User: A methionine on one helix of my target, a conserved domain protein from Bacteroidales, sits among the heavy-chain side chains of an antibody Fv. What does the surface around it want from a binder?

Target: MKITTEMARYIWSIIAANPSLSMSWGVDTDSFVCSDDALEFHIQGFLHIGNVRVTYIEGVDLFQVSLYDEEGNEVKRIDDVYLDNLAEVIDQNVENYLVEDYNAKVMNYILGL

Starting Fv: VH: QVQLQESGPGLVKPSETLSLTCTVSGFSISYEFWHWVRQAPGKGLEWLGVIADEDYTEYNTPFTSRLTISVDTSKNQFSLKLSSVTAADTAVYYCARMQSHALDHWGQGTLVTVSS VL: EIVLTQSPDFQSVTPKEKVTITCRASQSVSRRLHWYQQKPDQSPKLLIKHATTQQSGIPSRFSGSGSGTDFTLTINSLEAEDAATYYCQQSFSSESTFGQGTKLEIK

The two are predicted to dock like this:
């Protein structure tokens, strides 16, 4: 495991506490990129294939989740994420669609085919 | 540099418990998903289960009553116990690491024979 | 349980020919299908992940295609060292399964 900063290790410990969710995302643990305030990693989710970056925002004690496509473009950003919802927020955006979004996701269904 | 090595007795008597350990070297076992797969002589691959930590395991349904997978992070090891074995449990047992849903690193495999 | 059925079970092949192996799933597994090569007395080796993505270090002659229920592994110019058994695996379910295998031998 190549998590080199304390904040990145902390972020991962929150995510990994939900292994039923995080296993479903197909995380590449060889892809970890760490900074003093963030962890980034590659996934193979139903709804998202590409990098996920989780950034700690010190001033508000909350997290930001950014999704990047395979070309490195940011395609989604979720602000003001609480630590106890972090894994669930990621999961809803990369693996399991919300019921109220069902029609849009099903039309794009099963991973953009 | 990642290496997985299975170890344990190569001969187990019927009705007893088969016990194997996978030793991981080259990096930490923590926060990853570790699998056991077996292959009976001349047969195909059979998935047995996965472990992330002591609170999360998944087992192949036919094995849920006999199979236990566990981790020992202090030794960088994970283990398999299969109780009440029969000759049908004779196989090569592999441990493997999962990355991006696929099994990208495999141990060498160890043959376990169930015989009187 | 998601059953993966490979075709053929066995094929005798000539070097430099194009070889295809199919894997059919009993229900959609999306792109969560992976291909492995196993040479005699060796551990399986990952070739293709997520139906189409070649694993690092794998020769370019190996490619994968498909999504949903129908998948194909292609060897575009067979080499003698490719004689092996090939397995597909699905990771769509939390209970993973393997196909029964396809054995390739050199004529």
């Amino acid at each position: 495991m190549k998590i080199t900063t304390e904040m990145a290790r902390y972020i991962w410990s929150i995510i990994a506490a939900n292994p039923s969710l995080s296993m479903s995302w197909g995380v590449d643990t060889d892809s970890f990129v760490c900074s003093d305030d963030a962890l980034e990693f590659h996934i193979q989710g139903f709804l998202h294939i590409g990098n996920v970056r989780v950034t700690y925002i010190e001033g508000v004690d909350l997290f930001q989740v950014s999704l990047y496509d395979e070309e490195g473009n940011e395609v989604k950003r979720i602000d003001d994420v609480y630590l106890d919802n972090l894994a669930e927020v990621i999961d809803q955006n990369v693996e399991n669609y919300l019921v109220e979004d069902y029609n849009a996701k099903v039309m794009n269904y099963i991973l953009g085919l | 540099q990642v290496q997985l090595q299975e170890s344990g007795p190569g001969l187990v008597k019927p009705s007893e418990t088969l016990s194997l350990t996978c030793t991981v070297s080259g990096f930490s076992i923590s926060y990853e998903f570790w699998h056991w797969v077996r292959q009976a002589p001349g047969k195909g691959l059979e998935w047995l289960g996965v472990i992330a930590d002591e609170d999360y395991t998944e087992y192949n349904t036919p094995f849920t009553s006999r199979l236990t997978i566990s981790v020992d992070t202090s030794k960088n090891q994970f283990s398999l116990k299969l109780s009440s074995v029969t000759a049908a449990d004779t196989a090569v047992y592999y441990c493997a690491r999962m990355q991006s849903h696929a099994l990208d690193h495999w141990g060498q495999g160890t043959l376990v024979t169930v015989s009187s | 349980e998601i059953v993966l059925t490979q075709s053929p079970d066995f094929q005798s092949v000539t070097p430099k020919e194009k070889v295809t192996i199919t894997c059919r799933a009993s229900q959609s597994v999306s792109r969560r299908l992976h291909w492995y090569q196993q040479k005699p007395d060796q551990s399986p080796k990952l070739l293709i992940k997520h139906a189409t993505t070649q694993q690092s270090g794998i020769p370019s002659r190996f490619s994968g295609s498909g999504s949903g229920t129908d998948f194909t592994l292609t060897i575009n110019s067979l080499e003698a060292e490719d004689a092996a058994t090939y397995y597909c695996q699905q990771s769509f379910s939390s209970e993973s399964t393997f196909g029964q295998g396809t054995k390739l031998e050199i004529k």

Model: Comparing mutants with the template, the best design so far, can suggest an answer. All structures and effects here are computed, and no experiment has confirmed them. Antibody residues are marked heavy or light and numbered sequentially along each chain; unmarked residues are the target's.

User: Take heavy S100→G + light S30→T + light R32→Q. Heavy S100 pairs backbones with V27, and light S30 grazes F46. Light R32 hydrogen-bonds to the S24 and Q44 backbones, rests against F46 and forms a salt bridge with E95.

Model: Predicted binding is greatly reduced, and no reliable pose emerges. Losing arginine's charge and reach is a plausible cause, though the swaps cannot be separated.

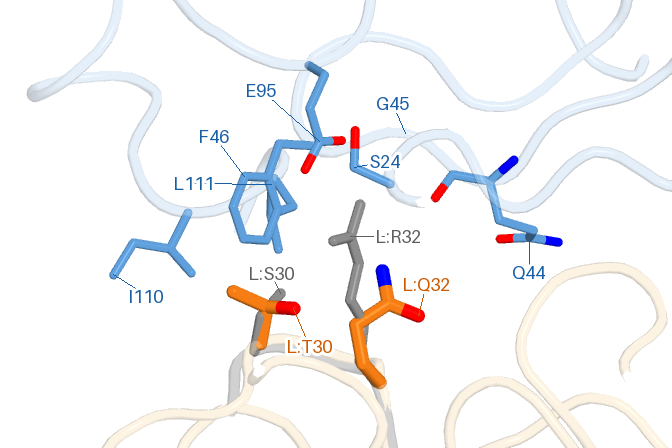
Light R32→Q + light S30→T laid onto the template's pose near S24, Q44, F46 and E95, with old side chains gray, new ones orange and target residues blue. Here and below, any dashes link polar atoms that lie close in one sampled model; some don't hold up in repeat predictions, and the text doesn't count them.

User: What about heavy S30→W? This CDR-H1 serine has no steady partner.

Model: That is expected to help, and the mutant becomes the template. Tryptophan lies against M1 and R9, probably covering surface that serine cannot reach. Heavy Y31 also gains S13, while heavy F33 loses P19.

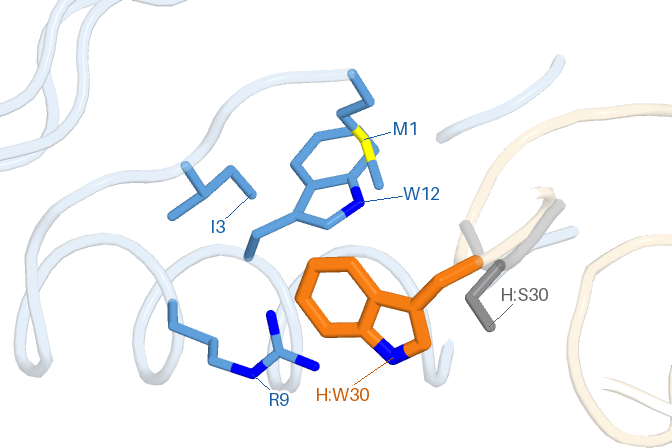
Heavy S30→W beside M1, I3, R9 and W12.

User: And heavy Q99→N, in CDR-H3? Glutamine touches D28 and hydrogen-bonds to T29's backbone and side chain.

Model: The predicted effect is positive, so this swap is carried forward. Asparagine keeps those contacts and adds a hydrogen bond to D28. The shorter amide seems to fit this target loop better.

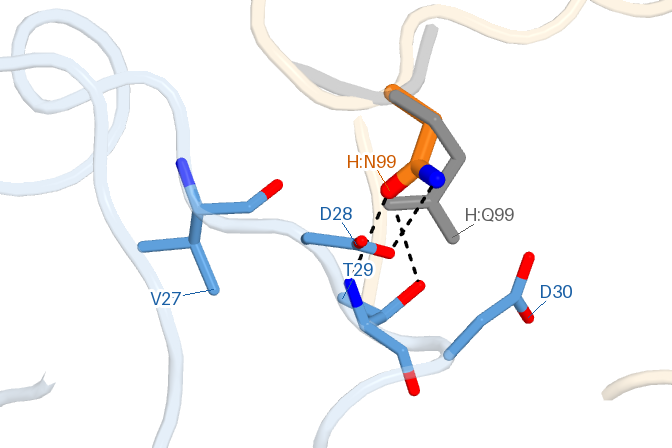
Heavy Q99→N with V27, D28, T29 and D30.

User: Heavy D53 in CDR-H2 only brushes A16 and P19. What does heavy D53→K do?

Model: Predicted binding is essentially unchanged, and the template stays. Lysine leans on A16 and hydrogen-bonds to its backbone, while heavy W30 gains W12. Heavy E32 pairs with K2 but also nears the like-charged D30, so gains and costs may cancel.

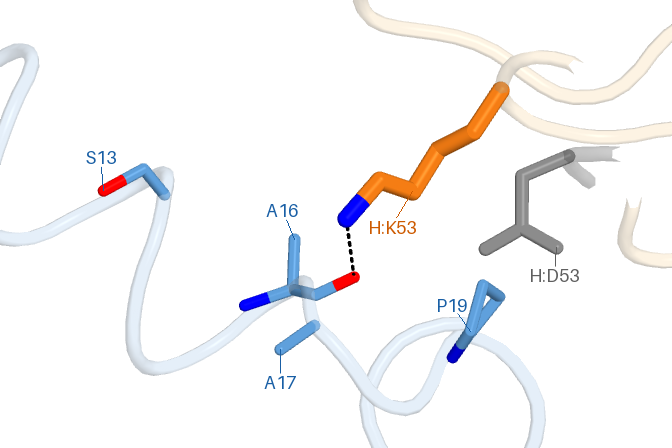
Heavy D53→K near S13, A16, A17 and P19.

User: How about light R32→F, replacing the CDR-L1 arginine that contacts S24, Q44, F46 and E95?

Model: This mutant is less likely to bind, by the model. Phenylalanine keeps only F46. Light R31 picks up hydrogen bonds to Q44 and G45, but these apparently cannot replace the lost hydrogen bonds and salt bridge.

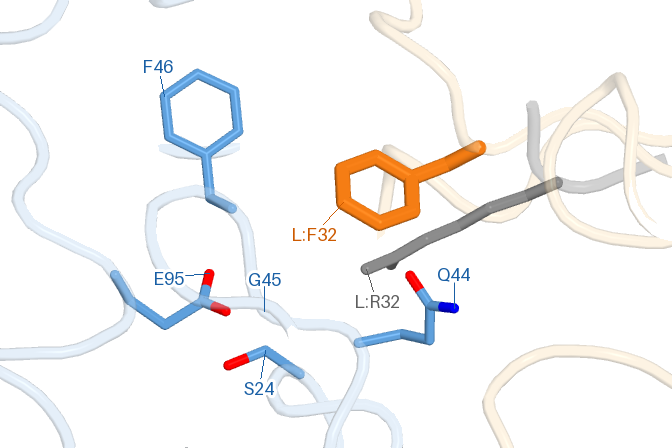
Light R32→F among S24, Q44, G45, F46 and E95.

User: Consider heavy F27→I + heavy Y56→D + heavy S100→R. The phenylalanine touches K2, the tyrosine covers P19, S20 and M23, and the serine bonds to V27's backbone.

Model: The predicted effect is strongly negative, and the pose shifts. Isoleucine has no steady partner, and aspartate sits against A16, A17 and P19. Arginine keeps the V27 bond and adds hydrogen bonds to G26 and H42 and a salt bridge with D28, while light R32 loses its Q44 bond. Lost aromatic packing may outweigh the new polar contacts.

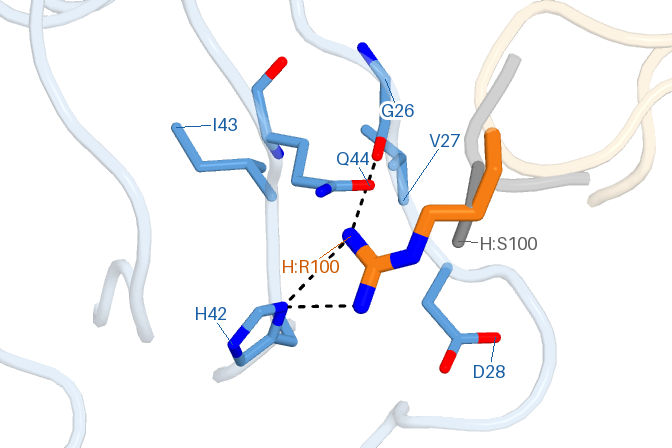
Heavy S100→R with G26, V27, D28 and H42.

User: What of heavy Y31→G + heavy F33→I + heavy N99→S? In the template, the tyrosine touches M1, I3 and W12, the phenylalanine meets M23, and the asparagine bonds to D28 and T29.

Model: Predicted binding is improved, making this the new template. Glycine's backbone hydrogen-bonds to W12, isoleucine retains M23, and serine keeps the T29 bonds but releases D28. Heavy W30 gains packing against M1, R9 and W12. Removing the neighboring tyrosine may let that tryptophan settle, although no swap can be credited alone.

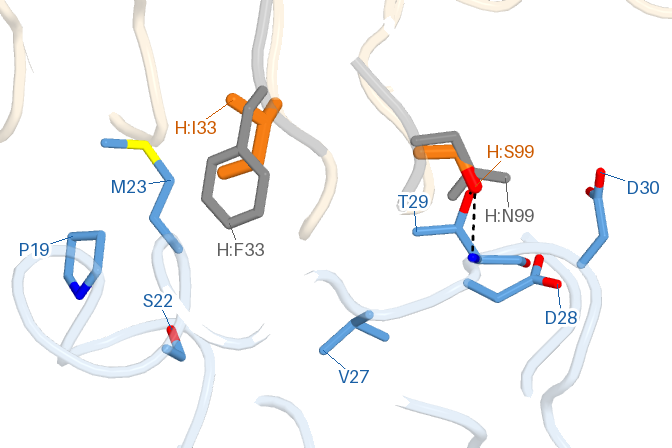
Heavy N99→S + heavy F33→I near P19, M23, D28 and T29.

User: Then heavy E32→F + heavy V50→M + heavy S100→R? The glutamate hydrogen-bonds to M1's backbone and to T29, the valine skims M23, and the serine pairs with V27.

Model: Together they are expected to hurt badly. The model finds no dependable placement. Every side chain grows, so crowding is possible, and phenylalanine cannot supply glutamate's hydrogen bonds.

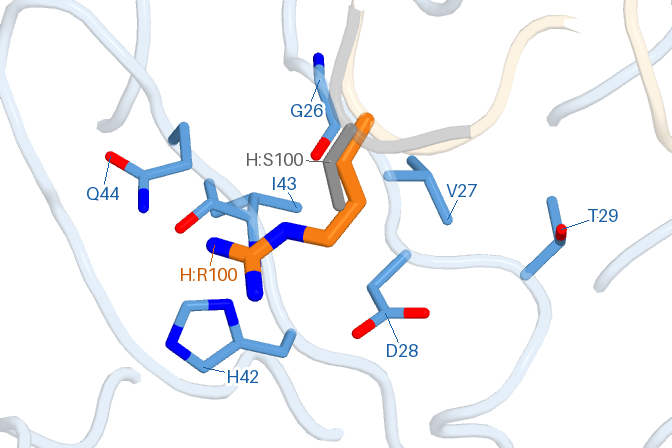
Heavy S100→R overlaid on the template's pose beside V27, D28, T29 and H42.

User: How does heavy W30→E + light S30→G + light R31→K fare? The tryptophan now spans M1, R9, W12 and S13, while the light serine and arginine just graze F46 and I49, respectively.

Model: By the model, it is far less likely to bind, and its pose is uncertain. Losing the broad indole ring is the likeliest explanation, since the two light residues make so little contact.

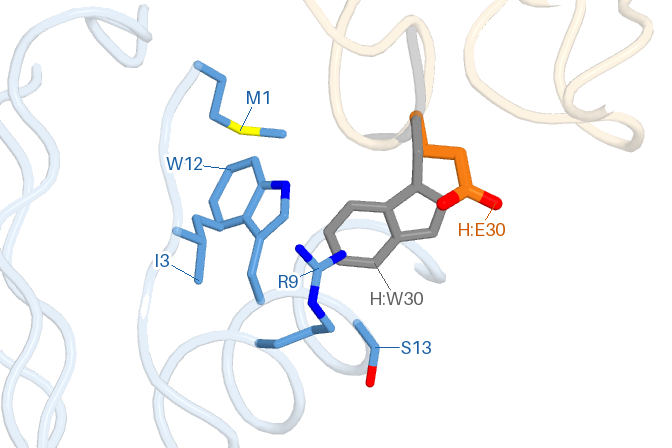
Heavy W30→E placed on the template's pose with M1, R9, W12 and S13.

User: Heavy Y56 in CDR-H2 lies across P19, S20 and M23. What happens with heavy Y56→F?

Model: The predicted effect is about neutral, so the template keeps tyrosine. Phenylalanine covers the same residues, suggesting that the hydroxyl adds little.

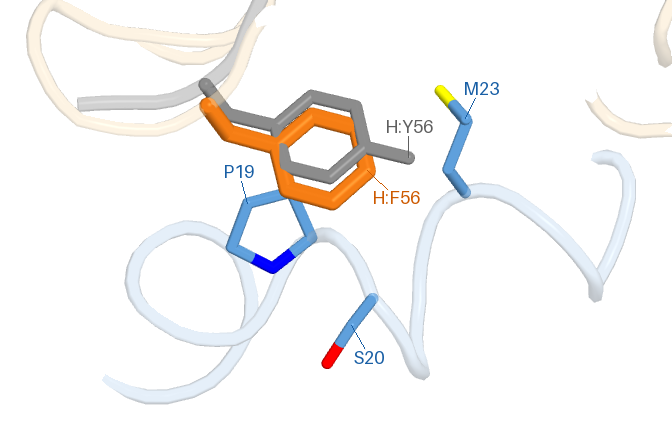
Heavy Y56→F against P19, S20 and M23.

User: And heavy W30→K + light R31→K + light Q54→L? The tryptophan covers M1, R9, W12 and S13, the arginine skims I49, and the glutamine has no lasting contact.

Model: Predicted binding is sharply reduced, with no trustworthy pose. Other swaps again accompany the loss of tryptophan, but neither charge appears to substitute for its flat surface.

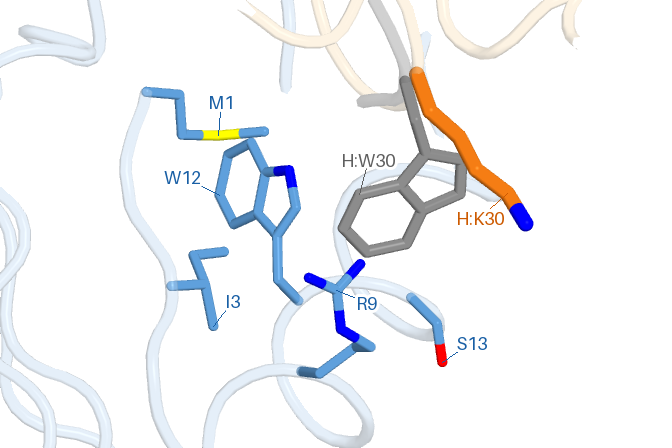
Heavy W30→K superimposed on the template's pose near M1, R9, W12 and S13.

User: What about heavy S100→D alone, where serine pairs backbones with V27?

Model: It is expected to hurt severely, and the complex cannot be placed with confidence. Nearby D28 may repel aspartate. Since the mutants carrying arginine or glycine here also fare poorly, the backbone pairing may need a small, neutral residue that is less flexible than glycine.

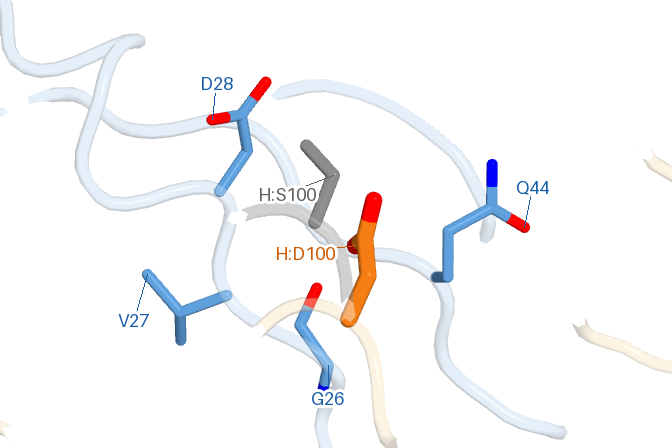
Heavy S100→D beside G26, V27, D28 and Q44.

User: Take heavy A52→G + heavy R97→N + heavy S99→I. The alanine touches P19, the arginine forms a salt bridge with D30, and the serine hydrogen-bonds to T29.

Model: Here the predicted effect is very negative, leaving no credible pose. Asparagine lacks the charge and isoleucine the hydroxyl, which probably loosens the hold on T29 and D30. Losing alanine's methyl could contribute too.

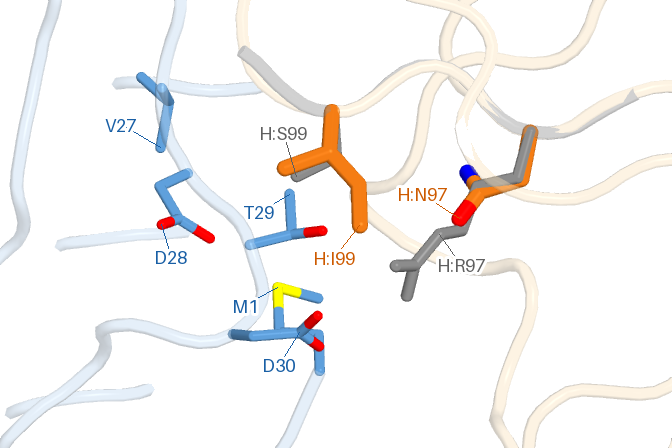
Heavy S99→I + heavy R97→N set onto the template's pose by D28, T29 and D30.

User: What follows from heavy F27→Y + heavy S100→E + light H50→D? The phenylalanine now brushes M1, the serine pairs with V27, and the CDR-L2 histidine rests on Q44.

Model: The model makes this mutant much less likely to bind, and its contacts are unresolved. Adding acids near D28 and Q44 may bring repulsion and crowding, consistent with heavy S100→D.

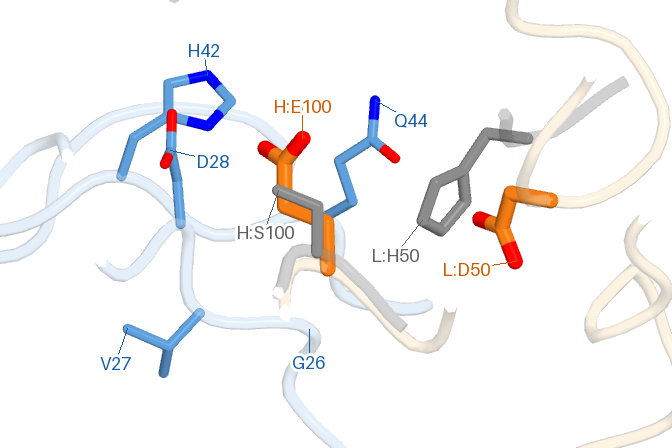
Heavy S100→E + light H50→D with V27, D28, H42 and Q44.

User: And light R32→L, at the arginine linking S24, Q44, F46 and E95?

Model: Predicted binding is heavily reduced, without a settled pose. Like phenylalanine, leucine offers neither side-chain hydrogen bonds nor a positive charge, so hydrophobic contact alone seems insufficient here.

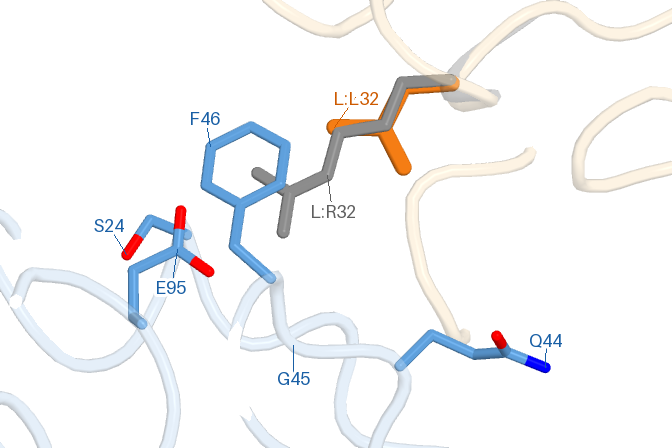
Light R32→L laid over the template's pose among S24, Q44, F46 and E95.

User: How about heavy Y56→V, at the ring covering P19, S20 and M23?

Model: That is expected to hurt a great deal. Valine reaches only P19. Elsewhere, heavy A52 loses P19, heavy E32 trades M1 for K2, heavy R97 nears the like-charged K2, and heavy W30 gains I3. As phenylalanine is tolerated, the ring's breadth is probably what matters.

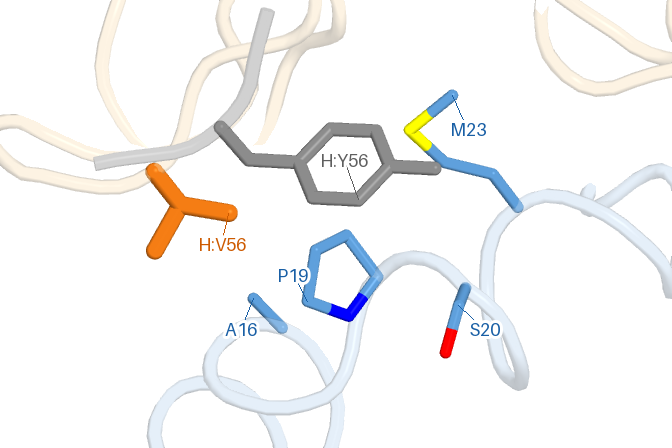
Heavy Y56→V near A16, P19, S20 and M23.

User: Which design ranks highest overall?

Model: Relative to the start, it carries heavy S30→W + heavy Y31→G + heavy F33→I + heavy Q99→S. Its predicted binding is greatly improved, and its interface is confidently modelled.

Best design: VH: QVQLQESGPGLVKPSETLSLTCTVSGFSIWGEIWHWVRQAPGKGLEWLGVIADEDYTEYNTPFTSRLTISVDTSKNQFSLKLSSVTAADTAVYYCARMSSHALDHWGQGTLVTVSS VL: EIVLTQSPDFQSVTPKEKVTITCRASQSVSRRLHWYQQKPDQSPKLLIKHATTQQSGIPSRFSGSGSGTDFTLTINSLEAEDAATYYCQQSFSSESTFGQGTKLEIK

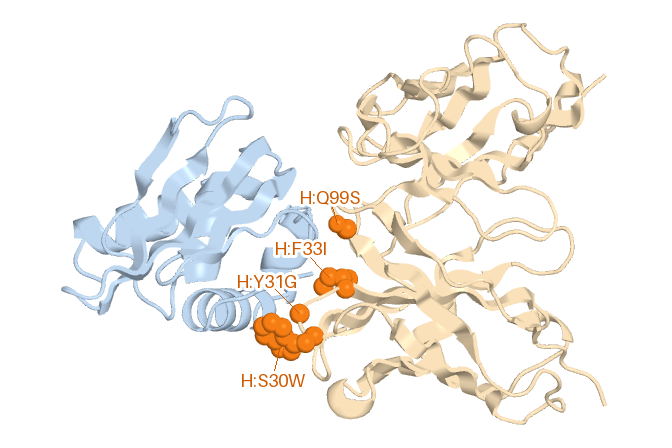
The whole final complex, with the target pale blue, the antibody pale orange and side chains that differ from the start as orange spheres.

User: So what does this target want?

Model: The predictions favor broad rings against its helices: tryptophan at heavy 30 over R9, W12, S13 and nearby M1, and tyrosine or phenylalanine at heavy 56 over P19, S20 and M23. Hydrophobic heavy I33 and heavy M98 also flank M23. Glycine at heavy 31, isoleucine at heavy 33 and serine at heavy 99 are favored as a group.

Along the target's loop from G26 to D30, they favor polar partners: heavy H101 for G26, serine at heavy 100 for V27, a short hydrogen-bonding side chain at heavy 99 for T29, and heavy R97 for D30. The strongest case in the light chain is arginine at light 32, which joins S24, Q44, F46 and E95.

By the model, the things to avoid are acidic or bulky residues at heavy 100, hydrophobic replacements at light 32, and losing the ring at heavy 30 or heavy 56.